# Nanobody edits against a halobacterial ArsR family regulator

Target, an ArsR family transcriptional regulator from Halobacteria: MSETDTGAADAGPFAEQQRLFTLLSQDTRHLIIQELLGHPAHLMSLAELEYMTGKSQAAIKDQLETLIDAGLLARYTYDPSEGTRDLPSQFYGFTEQGVEVLHDYKYLRGLPVARALYENTRKTEKIERHESAPRPELPDGVADALEFDEPDLDAVDGGTNR

Starting nanobody (VHH): QVQLVESGGGLVQAGGSLRLSCAASGFISSNYVAWWYRQAPGKEREWVAAIRGINGNTWYADSVKGRFTISRDNAKNTVYLQMNSLKPEDTAVYYCNVQDYISGRASKNYWGQGTQVTVSA

Structure prediction before any mutation:
């Protein structure tokens, strides 16, 4: 009775790792995460995600719902933008659980590279306006986890230790 | 800590002009976005204009385009809202907000206490 479980009962930690790999490996979900990591506010509207990932709006919505249901992302609403025709009021970003998963899987070490890739992508006037649109603050735990030293133009290295 | 102080509000007749100022009392990085918001009695707060500090790009709500101009003076740590051709529906408390993108951090939000603008018919 003291030891009934070798493979089956211990599937929890290994099963959770497999679940997370499956969750994070899908092409569109991976791109969504990459763009959120690179975005200067780490909050993106649906239009921004559609443009930056190159995926259809339907595919983005489906994968956002999957990431939200898994607890990695949340929908953040900025109510003061209601009634402003050409600005978004709804944004997507990480939860505290989401940044913990990304930390555990070493995604957060890629923050400087993700930012550099985001900044080097050509953006339309609409996307630049969306990027600068007013939006809520992320929870402090999320914002702290995503903090890093931004590289300068002469010494982009991504290897800073904070 | 950063504190924002708005000034320049008051009573003005329709068609008149006012210039609002938002002065920061602490350090704000060059990578910020400054916003003007307003809230009329019984209504939800709404933004009206914004300026990005690092490049000076601006954008405006449709209700104020062509009438309001946002600008900045980084040497004075101050953002301005020039309001021309004022209408009674512009009557509101106007608030300054600054989103400061401190080196690799998502942002910090600072809010002023507001200044009243009243436009009479």
């Amino acid at each position: 009775m003291s030891e009934t479980d070798t493979g089956a009962a211990d599937a929890g930690p290994f099963a959770e790792q497999q679940r997370l790999f499956t969750l994070l490996s899908q092409d569109t979900r991976h791109l969504i995460i990459q763009e959120l990591l690179g975005h200067p506010a780490h909050l993106m509207s649906l239009a921004e995600l559609e443009y930056m990932t190159g995926k259809s709006q339907a595919a983005i919505k489906d994968q956002l719902e999957t990431l939200i249901d898994a607890g990695l992302l949340a929908r953040y609403t900025y109510d003061p933008s209601e009634g402003t025709r050409d600005l978004p009021s709804q944004f997507y970003g990480f939860t505290e659980q989401g940044v913990e998963v990304l930390h555990d899987y070493k995604y957060l070490r890629g923050l400087p590279v993700a930012r550099a890739l985001y900044e080097n992508t050509r953006k339309t006037e609409k996307i630049e306006r969306h990027e600068s649109a007013p939006r809520p603050e992320l929870p402090d735990g999320v914002a702290d986890a995503l903090e890093f030293d931004e590289p300068d133009l002469d010494a982009v290295d991504g290897g800073t230790n904070r | 800590q950063v504190q924002l102080v708005e000034s320049g509000g008051g009573l003005v007749q329709a068609g008149g002009s006012l210039r609002l100022s938002c002065a920061a009392s602490g350090f704000i990085s060059s990578n910020y976005v400054a916003w003007w918001y307003r809230q009329a009695p019984g209504k939800e707060r709404e933004w009206v204009a914004a300026i990005r500090g690092i490049n000076g790009n601006t954008w405006y709500a449709d209700s104020v385009k062509g009438r309001f101009t946002i600008s900045r003076d980084n040497a004075k740590n101050t953002v301005y809202l020039q309001m021309n051709s004022l209408k009674p529906e512009d009557t509101a408390v106007y608030y300054c907000n600054v989103q400061d993108y401190i080196s690799g951090r998502a942002s910090k939000n600072y809010w002023g206490q507001g200044t009243q603008v009243t436009v009479s018919a």

Numbering runs sequentially along each chain. The site included the target's helix around E131 and S132, the following loop through A133 to E137, an acidic stretch from E147 to E150, and loops around P40 and T84. The nanobody met it with all three CDRs and part of its framework.

Every structure and binding outcome here was computed, and none was measured. Each mutant was made from the incumbent, the best design up to that point, and compared with it. Edits always refer to the nanobody.

## 1. V33N, A34M, S103Y

In CDR1, V33 grazed target S132 and A34 had no stable contact. In CDR3, S103 brushed target F148 and E150.

Predicted affinity improved, and this mutant became the incumbent. N33 settled against S132, M34 still lacked a stable contact, and Y103 packed on target R115, F148, E150 and P151. The ring plausibly covered surface that serine could not reach, though its contribution was not isolated.

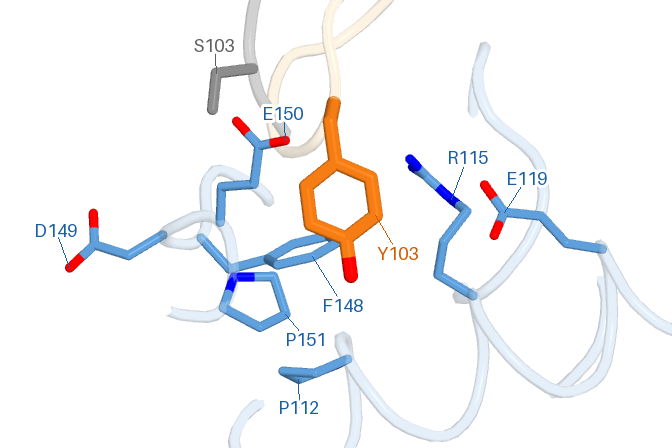
S103Y near target R115, F148, E150 and P151, with the old side chain gray, the new one orange and target residues blue. The close-ups each come from a single predicted structure, whose polar contacts are dashed; a bond that most other predictions lack is treated as absent in the text.

## 2. N33F, G104S, S107E

N33 rested on target S132. In CDR3, G104 and S107 made backbone-to-backbone hydrogen bonds with target F148 and P40, respectively.

These edits made predicted binding far weaker, with no reliable pose. Glycine allows backbone shapes that other residues disfavor, and the F148 pairing may have needed one. A bulky F33 or an acidic E107 could also have interfered.

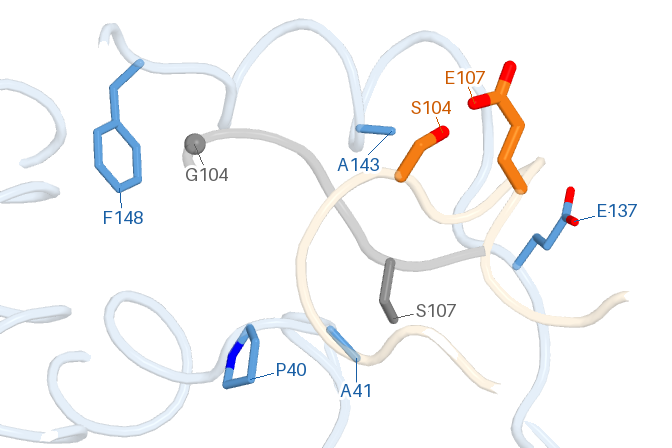
G104S and S107E with target P40, A41, E137 and F148.

## 3. Y101R, S107A

In CDR3, Y101 packed against target P40, while S107 bonded to that residue's backbone.

With both edits, binding was expected to be better, and the mutant became the incumbent. R101 hydrogen-bonded to the backbone of target E131, despite the like charge of target R135 nearby. A107 only skimmed target A41 and E137. Nanobody Q99 and N109 gained hydrogen bonds to target S132 and E137, respectively, so the benefit may have come from the loop reseating.

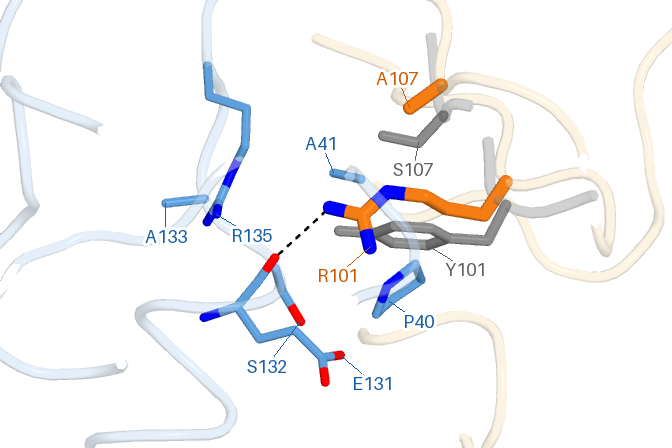
Y101R and S107A with target P40, A41, E131 and R135.

## 4. G104S, A107G

G104 paired with the backbone of target F148, and A107 lay lightly against target A41 and E137.

The pair sharply weakened predicted affinity, and no dependable complex emerged. G104S had now featured in two such losses, which suggested a need for glycine there, although G107 might also have loosened the loop.

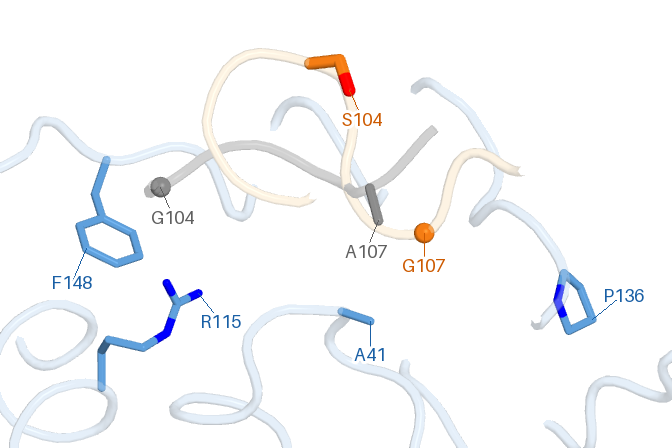
G104S and A107G with target A41, R115, P136 and F148.

## 5. R52Q, N55V, A107V

In CDR2, R52 formed salt bridges with target E128 and E131, while N55 grazed E128. A107 had only faint contact with target A41 and E137.

Once these edits were in, computed affinity was much lower and the binding mode uncertain. Glutamine cannot form salt bridges with the acidic helix, a likely cost, but either valine may have contributed.

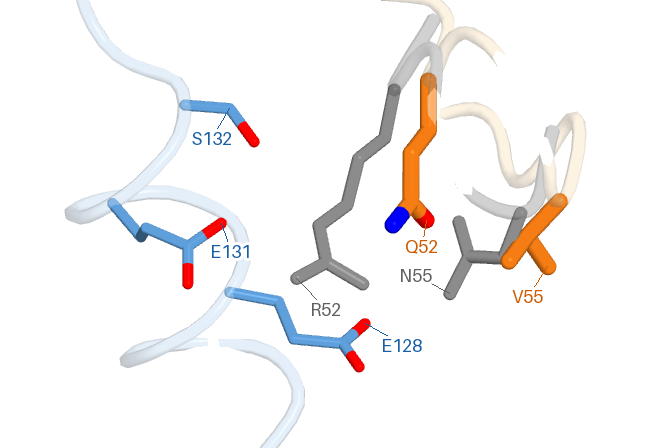
R52Q and N55V with target E128, E131 and S132.

## 6. N55V, N109H

N55 sat at the edge of target E128. In CDR3, N109 hydrogen-bonded to the backbone of target R135 and, through its own backbone, to E137.

Predicted affinity declined steeply, leaving no trustworthy pose. Histidine may have fitted poorly where the small amide met the target's loop. N55V was also in the previous mutant, so it remained a suspect.

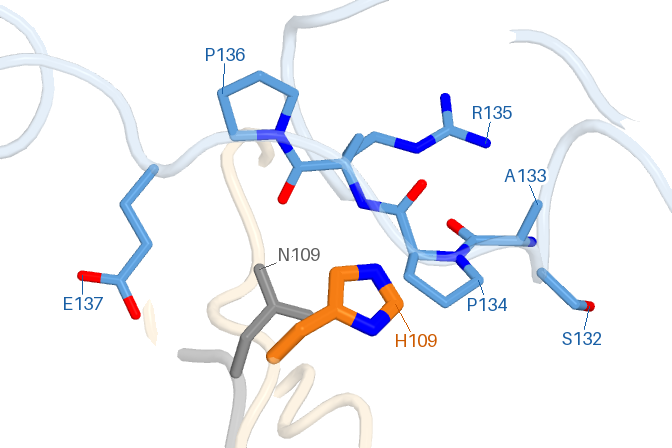
N109H with target P134, R135, P136 and E137.

## 7. R52G, N109D

R52 paired with target E128 and E131, and N109 bonded to target R135 and E137.

The edits made modelled binding much weaker, and the nanobody could not be placed reliably. Glycine removed a positive charge while aspartate added a negative one near E137, both plausibly unfavorable on this acidic surface.

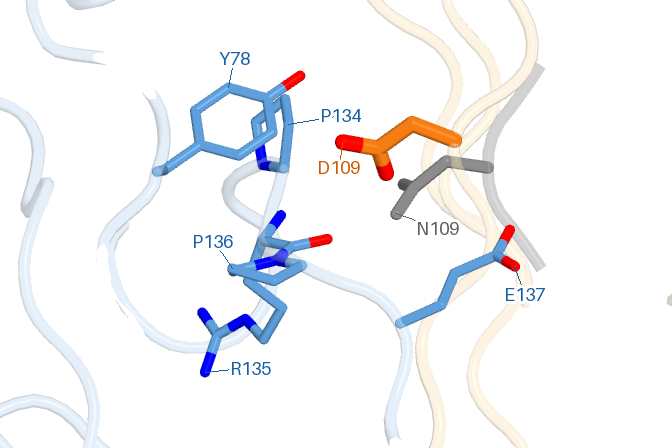
N109D with target Y78, R135 and E137.

## 8. N33Q, W35M

N33 lay on target S132. W35, also in CDR1, packed against target L87, R129, S132, A133 and P134 and hydrogen-bonded to the S132 backbone.

Binding was predicted to be far poorer, without a well-defined pose. Methionine has neither the broad face nor the ring NH of tryptophan, so a central anchor was probably lost. The longer Q33 was not assessed separately.

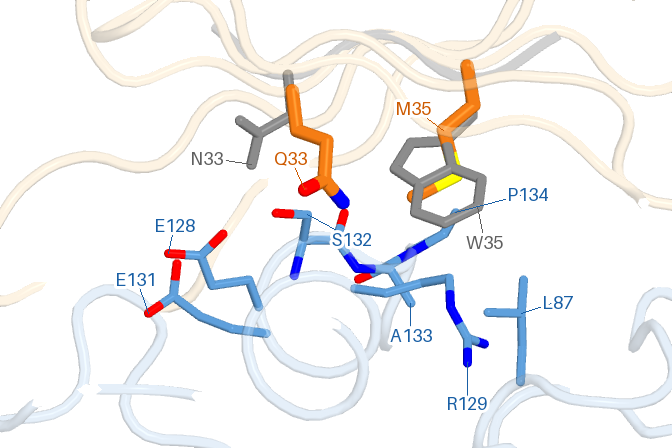
W35M and N33Q with target L87, R129, S132, A133 and P134.

## 9. N33Q, W59L, A107Y

N33 touched target S132, and A107 brushed target A41 and E137. In CDR2, W59 lay across target E125, E128, R129 and S132, hydrogen-bonding to E125.

This combination greatly weakened predicted affinity and gave no credible pose. Leucine would cover less of the helix and cannot make that hydrogen bond. Crowding by Q33 or Y107 was another possibility.

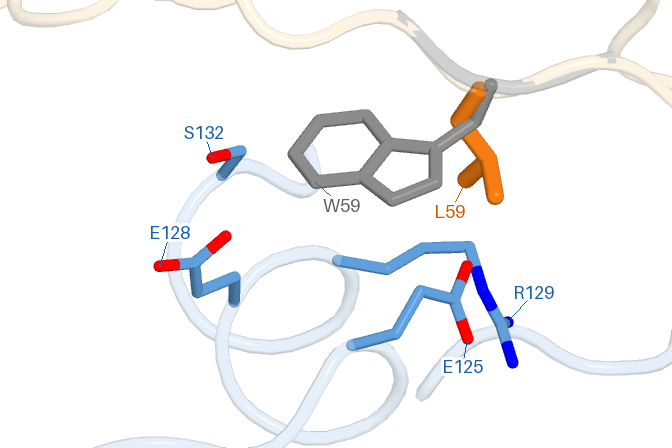
W59L with target E125, E128, R129 and S132.

## 10. R52K, W59K, R105G

R52 and W59 held the target helix around E128. In CDR3, R105 formed salt bridges with target E147 and D149 and bonded to the F148 backbone.

With these edits in place, expected affinity was far lower and the placement unresolved. The lysines supplied positive charge, but that apparently could not make up for the two arginines and the aromatic ring lost together.

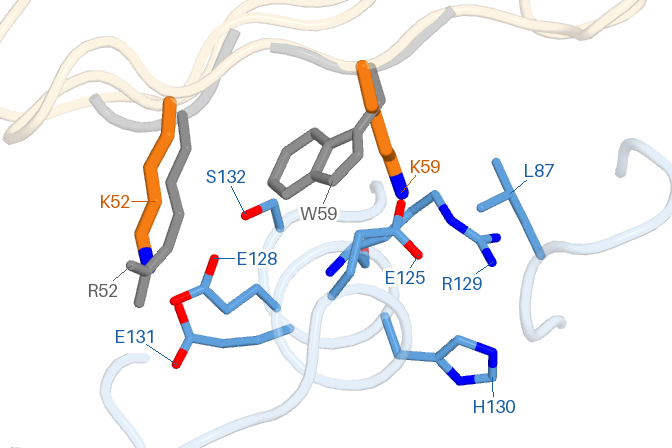
R52K and W59K with target E125, E128, R129, E131 and S132.

## 11. N57R, I102P

In CDR2, N57 hydrogen-bonded to target E128. I102, in CDR3, had no persistent target contact.

Predicted affinity rose, and the mutant became the incumbent. R57 formed a salt bridge with E128 and packed on target E125, a good match of charge to the acidic helix. P102 had no lasting contact either, but may have stiffened the loop. Nanobody R101 gained a bond to the backbone of target A133, while R105 lost its salt bridge with target E147.

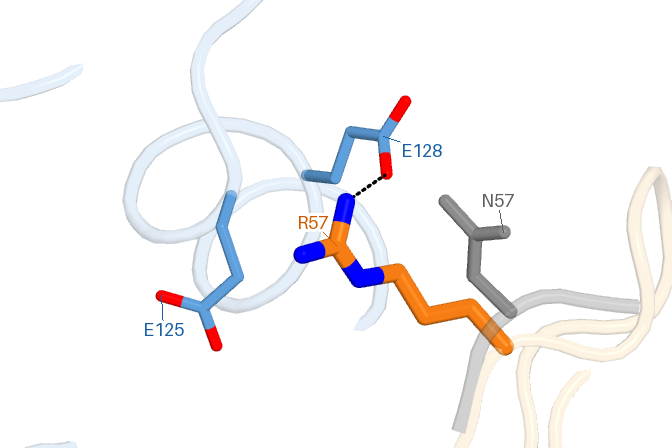
N57R with target E125 and E128.

## 12. G104Y, K108S

G104 made the backbone pairing with target F148, and K108, also in CDR3, grazed target E137.

The two edits made predicted binding far weaker, with no settled pose. As with serine, a side chain at 104 may have disturbed the pairing, although losing the lysine's charge could have mattered too.

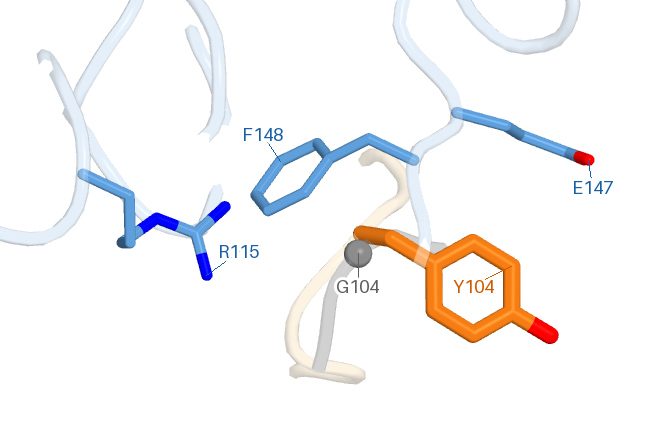
G104Y with target R115, E147 and F148.

## 13. R52E, Y103T, N109D

R52 engaged target E128, E131 and S132. Y103 covered target R115, F148, E150 and P151, and N109 bonded to target Y78, R135 and E137.

Binding was expected to be much poorer, and no convincing complex formed in the prediction. Both new carboxylates would face target glutamates, making repulsion a likely cause. The effect of the smaller T103 could not be separated.

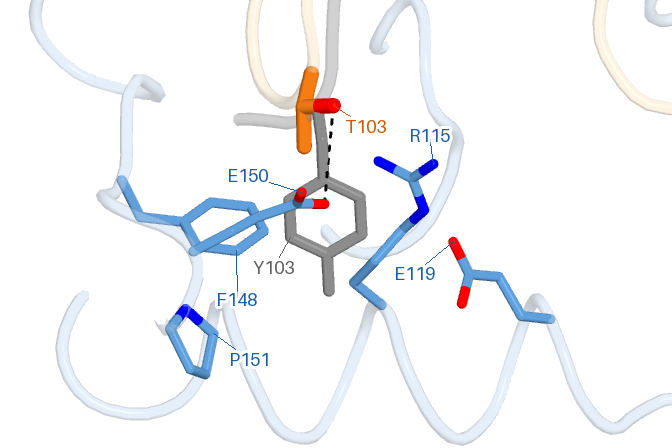
Y103T with target R115, F148, E150 and P151.

## 14. N55H, R101Y, G104Y

N55 skimmed target E128. R101 packed on target A41 and bonded to the backbones of E131 and A133, while G104 paired with target F148.

These edits severely weakened computed affinity and left the pose undetermined. Tyrosine had occupied 101 in earlier, well-placed designs, so suspicion fell more on G104Y, with H55 not excluded.

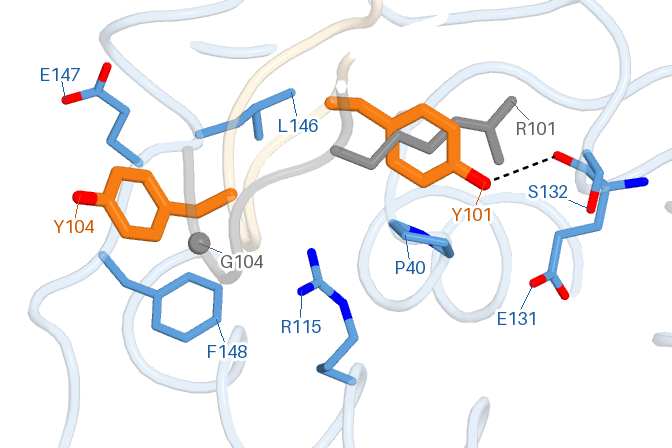
R101Y and G104Y with target P40, R115, E131 and F148.

## 15. Y103F, R105Q

Y103 rested on target R115, F148, E150 and P151. R105 packed on target E147, bonded to the F148 backbone and formed a salt bridge with D149.

After these edits, predicted affinity was much lower, with no secure pose. Phenylalanine kept the ring and dropped only the hydroxyl, so losing R105's charge against the acidic stretch seemed the likelier cause.

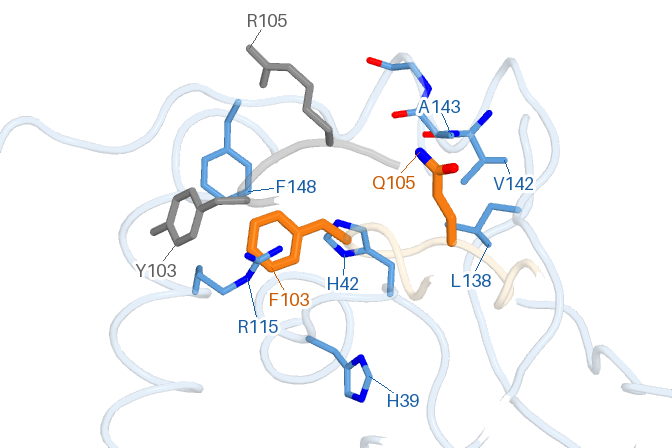
Y103F and R105Q with target R115, A143, D144 and F148.

## 16. R101M, Y103W

R101 touched target A41 and bonded to the E131 and A133 backbones. Y103 packed on the patch from target R115 to P151.

Predicted affinity fell far below the incumbent's. M101 kept the A41 contact but lost the hydrogen bonds, and W103 packed on R115, F148 and E150 without P151. Nanobody W35 and W111 lost packing on target R129 and P80, respectively. The missing bonds and a shifted fit may both have counted.

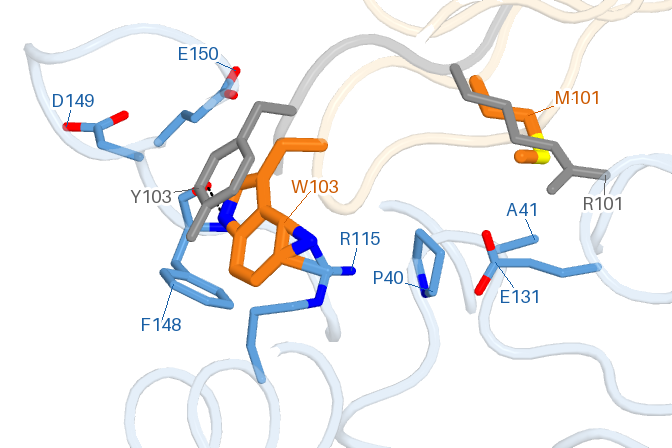
Y103W and R101M with target A41, R115, E131, F148 and E150.

## 17. R57K, R101D

R57 packed on target E125 and paired with E128. R101 reached target A41, E131 and A133.

The edits made modelled binding much weaker. K57 kept the E128 salt bridge, but D101 had no stable contact. Nanobody Y103 picked up target P40, A41 and E131, while N33, Y37 and R52 lost packing contacts. The short, acidic aspartate probably could not replace arginine's bonds to the backbone, letting CDR3 shift.

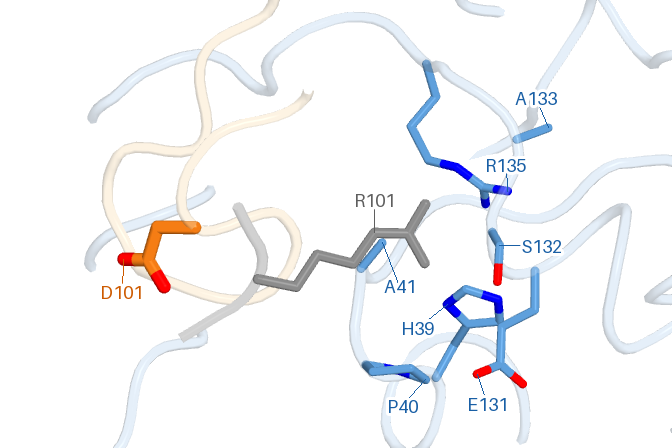
R101D with target P40, A41, E131, A133 and R135.

## 18. R101Y, Y103S

R101 packed on target A41 and bonded to the E131 and A133 backbones, and Y103 lay on target R115, F148, E150 and P151.

With both starting residues restored, binding was predicted to be comparable, and the incumbent stayed. Y101 packed on target P40, A41 and E131 and hydrogen-bonded to R135 and the E131 backbone. S103 bonded to and packed on E150. These contacts apparently compensated, so neither R101 nor Y103 was indispensable.

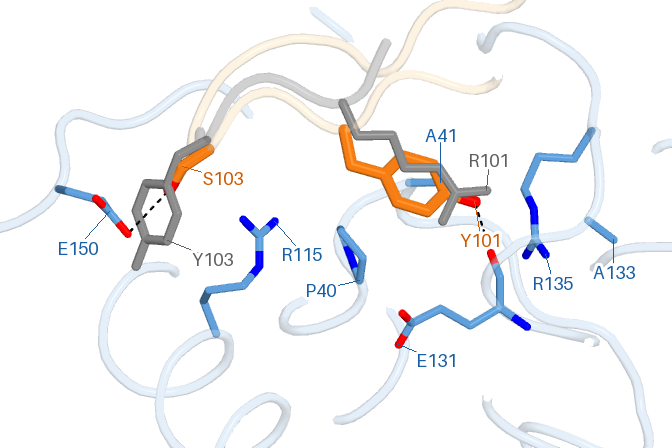
R101Y and Y103S with target P40, A41, E131, R135 and E150.

## Final design

The best design was mutant 11, carrying V33N, A34M, N57R, Y101R, I102P, S103Y and S107A. It was predicted to bind far better than the start, with a confidently modelled interface.

Final sequence: QVQLVESGGGLVQAGGSLRLSCAASGFISSNYNMWWYRQAPGKEREWVAAIRGINGRTWYADSVKGRFTISRDNAKNTVYLQMNSLKPEDTAVYYCNVQDRPYGRAAKNYWGQGTQVTVSA

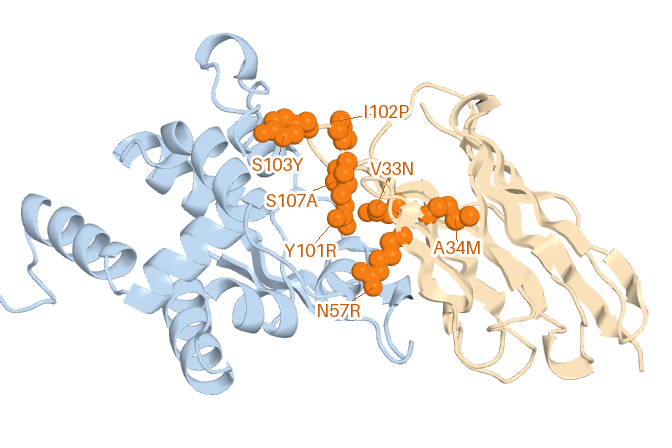
The final complex, with the target pale blue, the nanobody pale orange and side chains differing from the start as orange spheres.

## What the target wants

The predictions favored tryptophans and arginines along the target's acidic helix. Nanobody W35 covered target L87 and R129 through P134, W59 lay across E125 to S132, R52 paired with E128 and E131, and R57 with E128. Framework W47 and W111, never edited, packed on target T84 and L87, and on Y78 and P80, respectively.

In CDR3, they favored glycine at 104 for the pairing with target F148, arginine at 105 beside D149, and a neutral amide at 109 near R135 and E137. Positions 101 and 103 worked as arginine with tyrosine or as tyrosine with serine, each pair able to hydrogen-bond to the E131 backbone and touch E150.

The predictions disfavored acidic residues at 52, 101, 107 and 109, any side chain tried at 104, and loss of W35, R52, W59 or R105. Mutants that enlarged N33 or replaced N55 also fared badly. Every mutant combined edits, so these preferences for single positions remain inferences.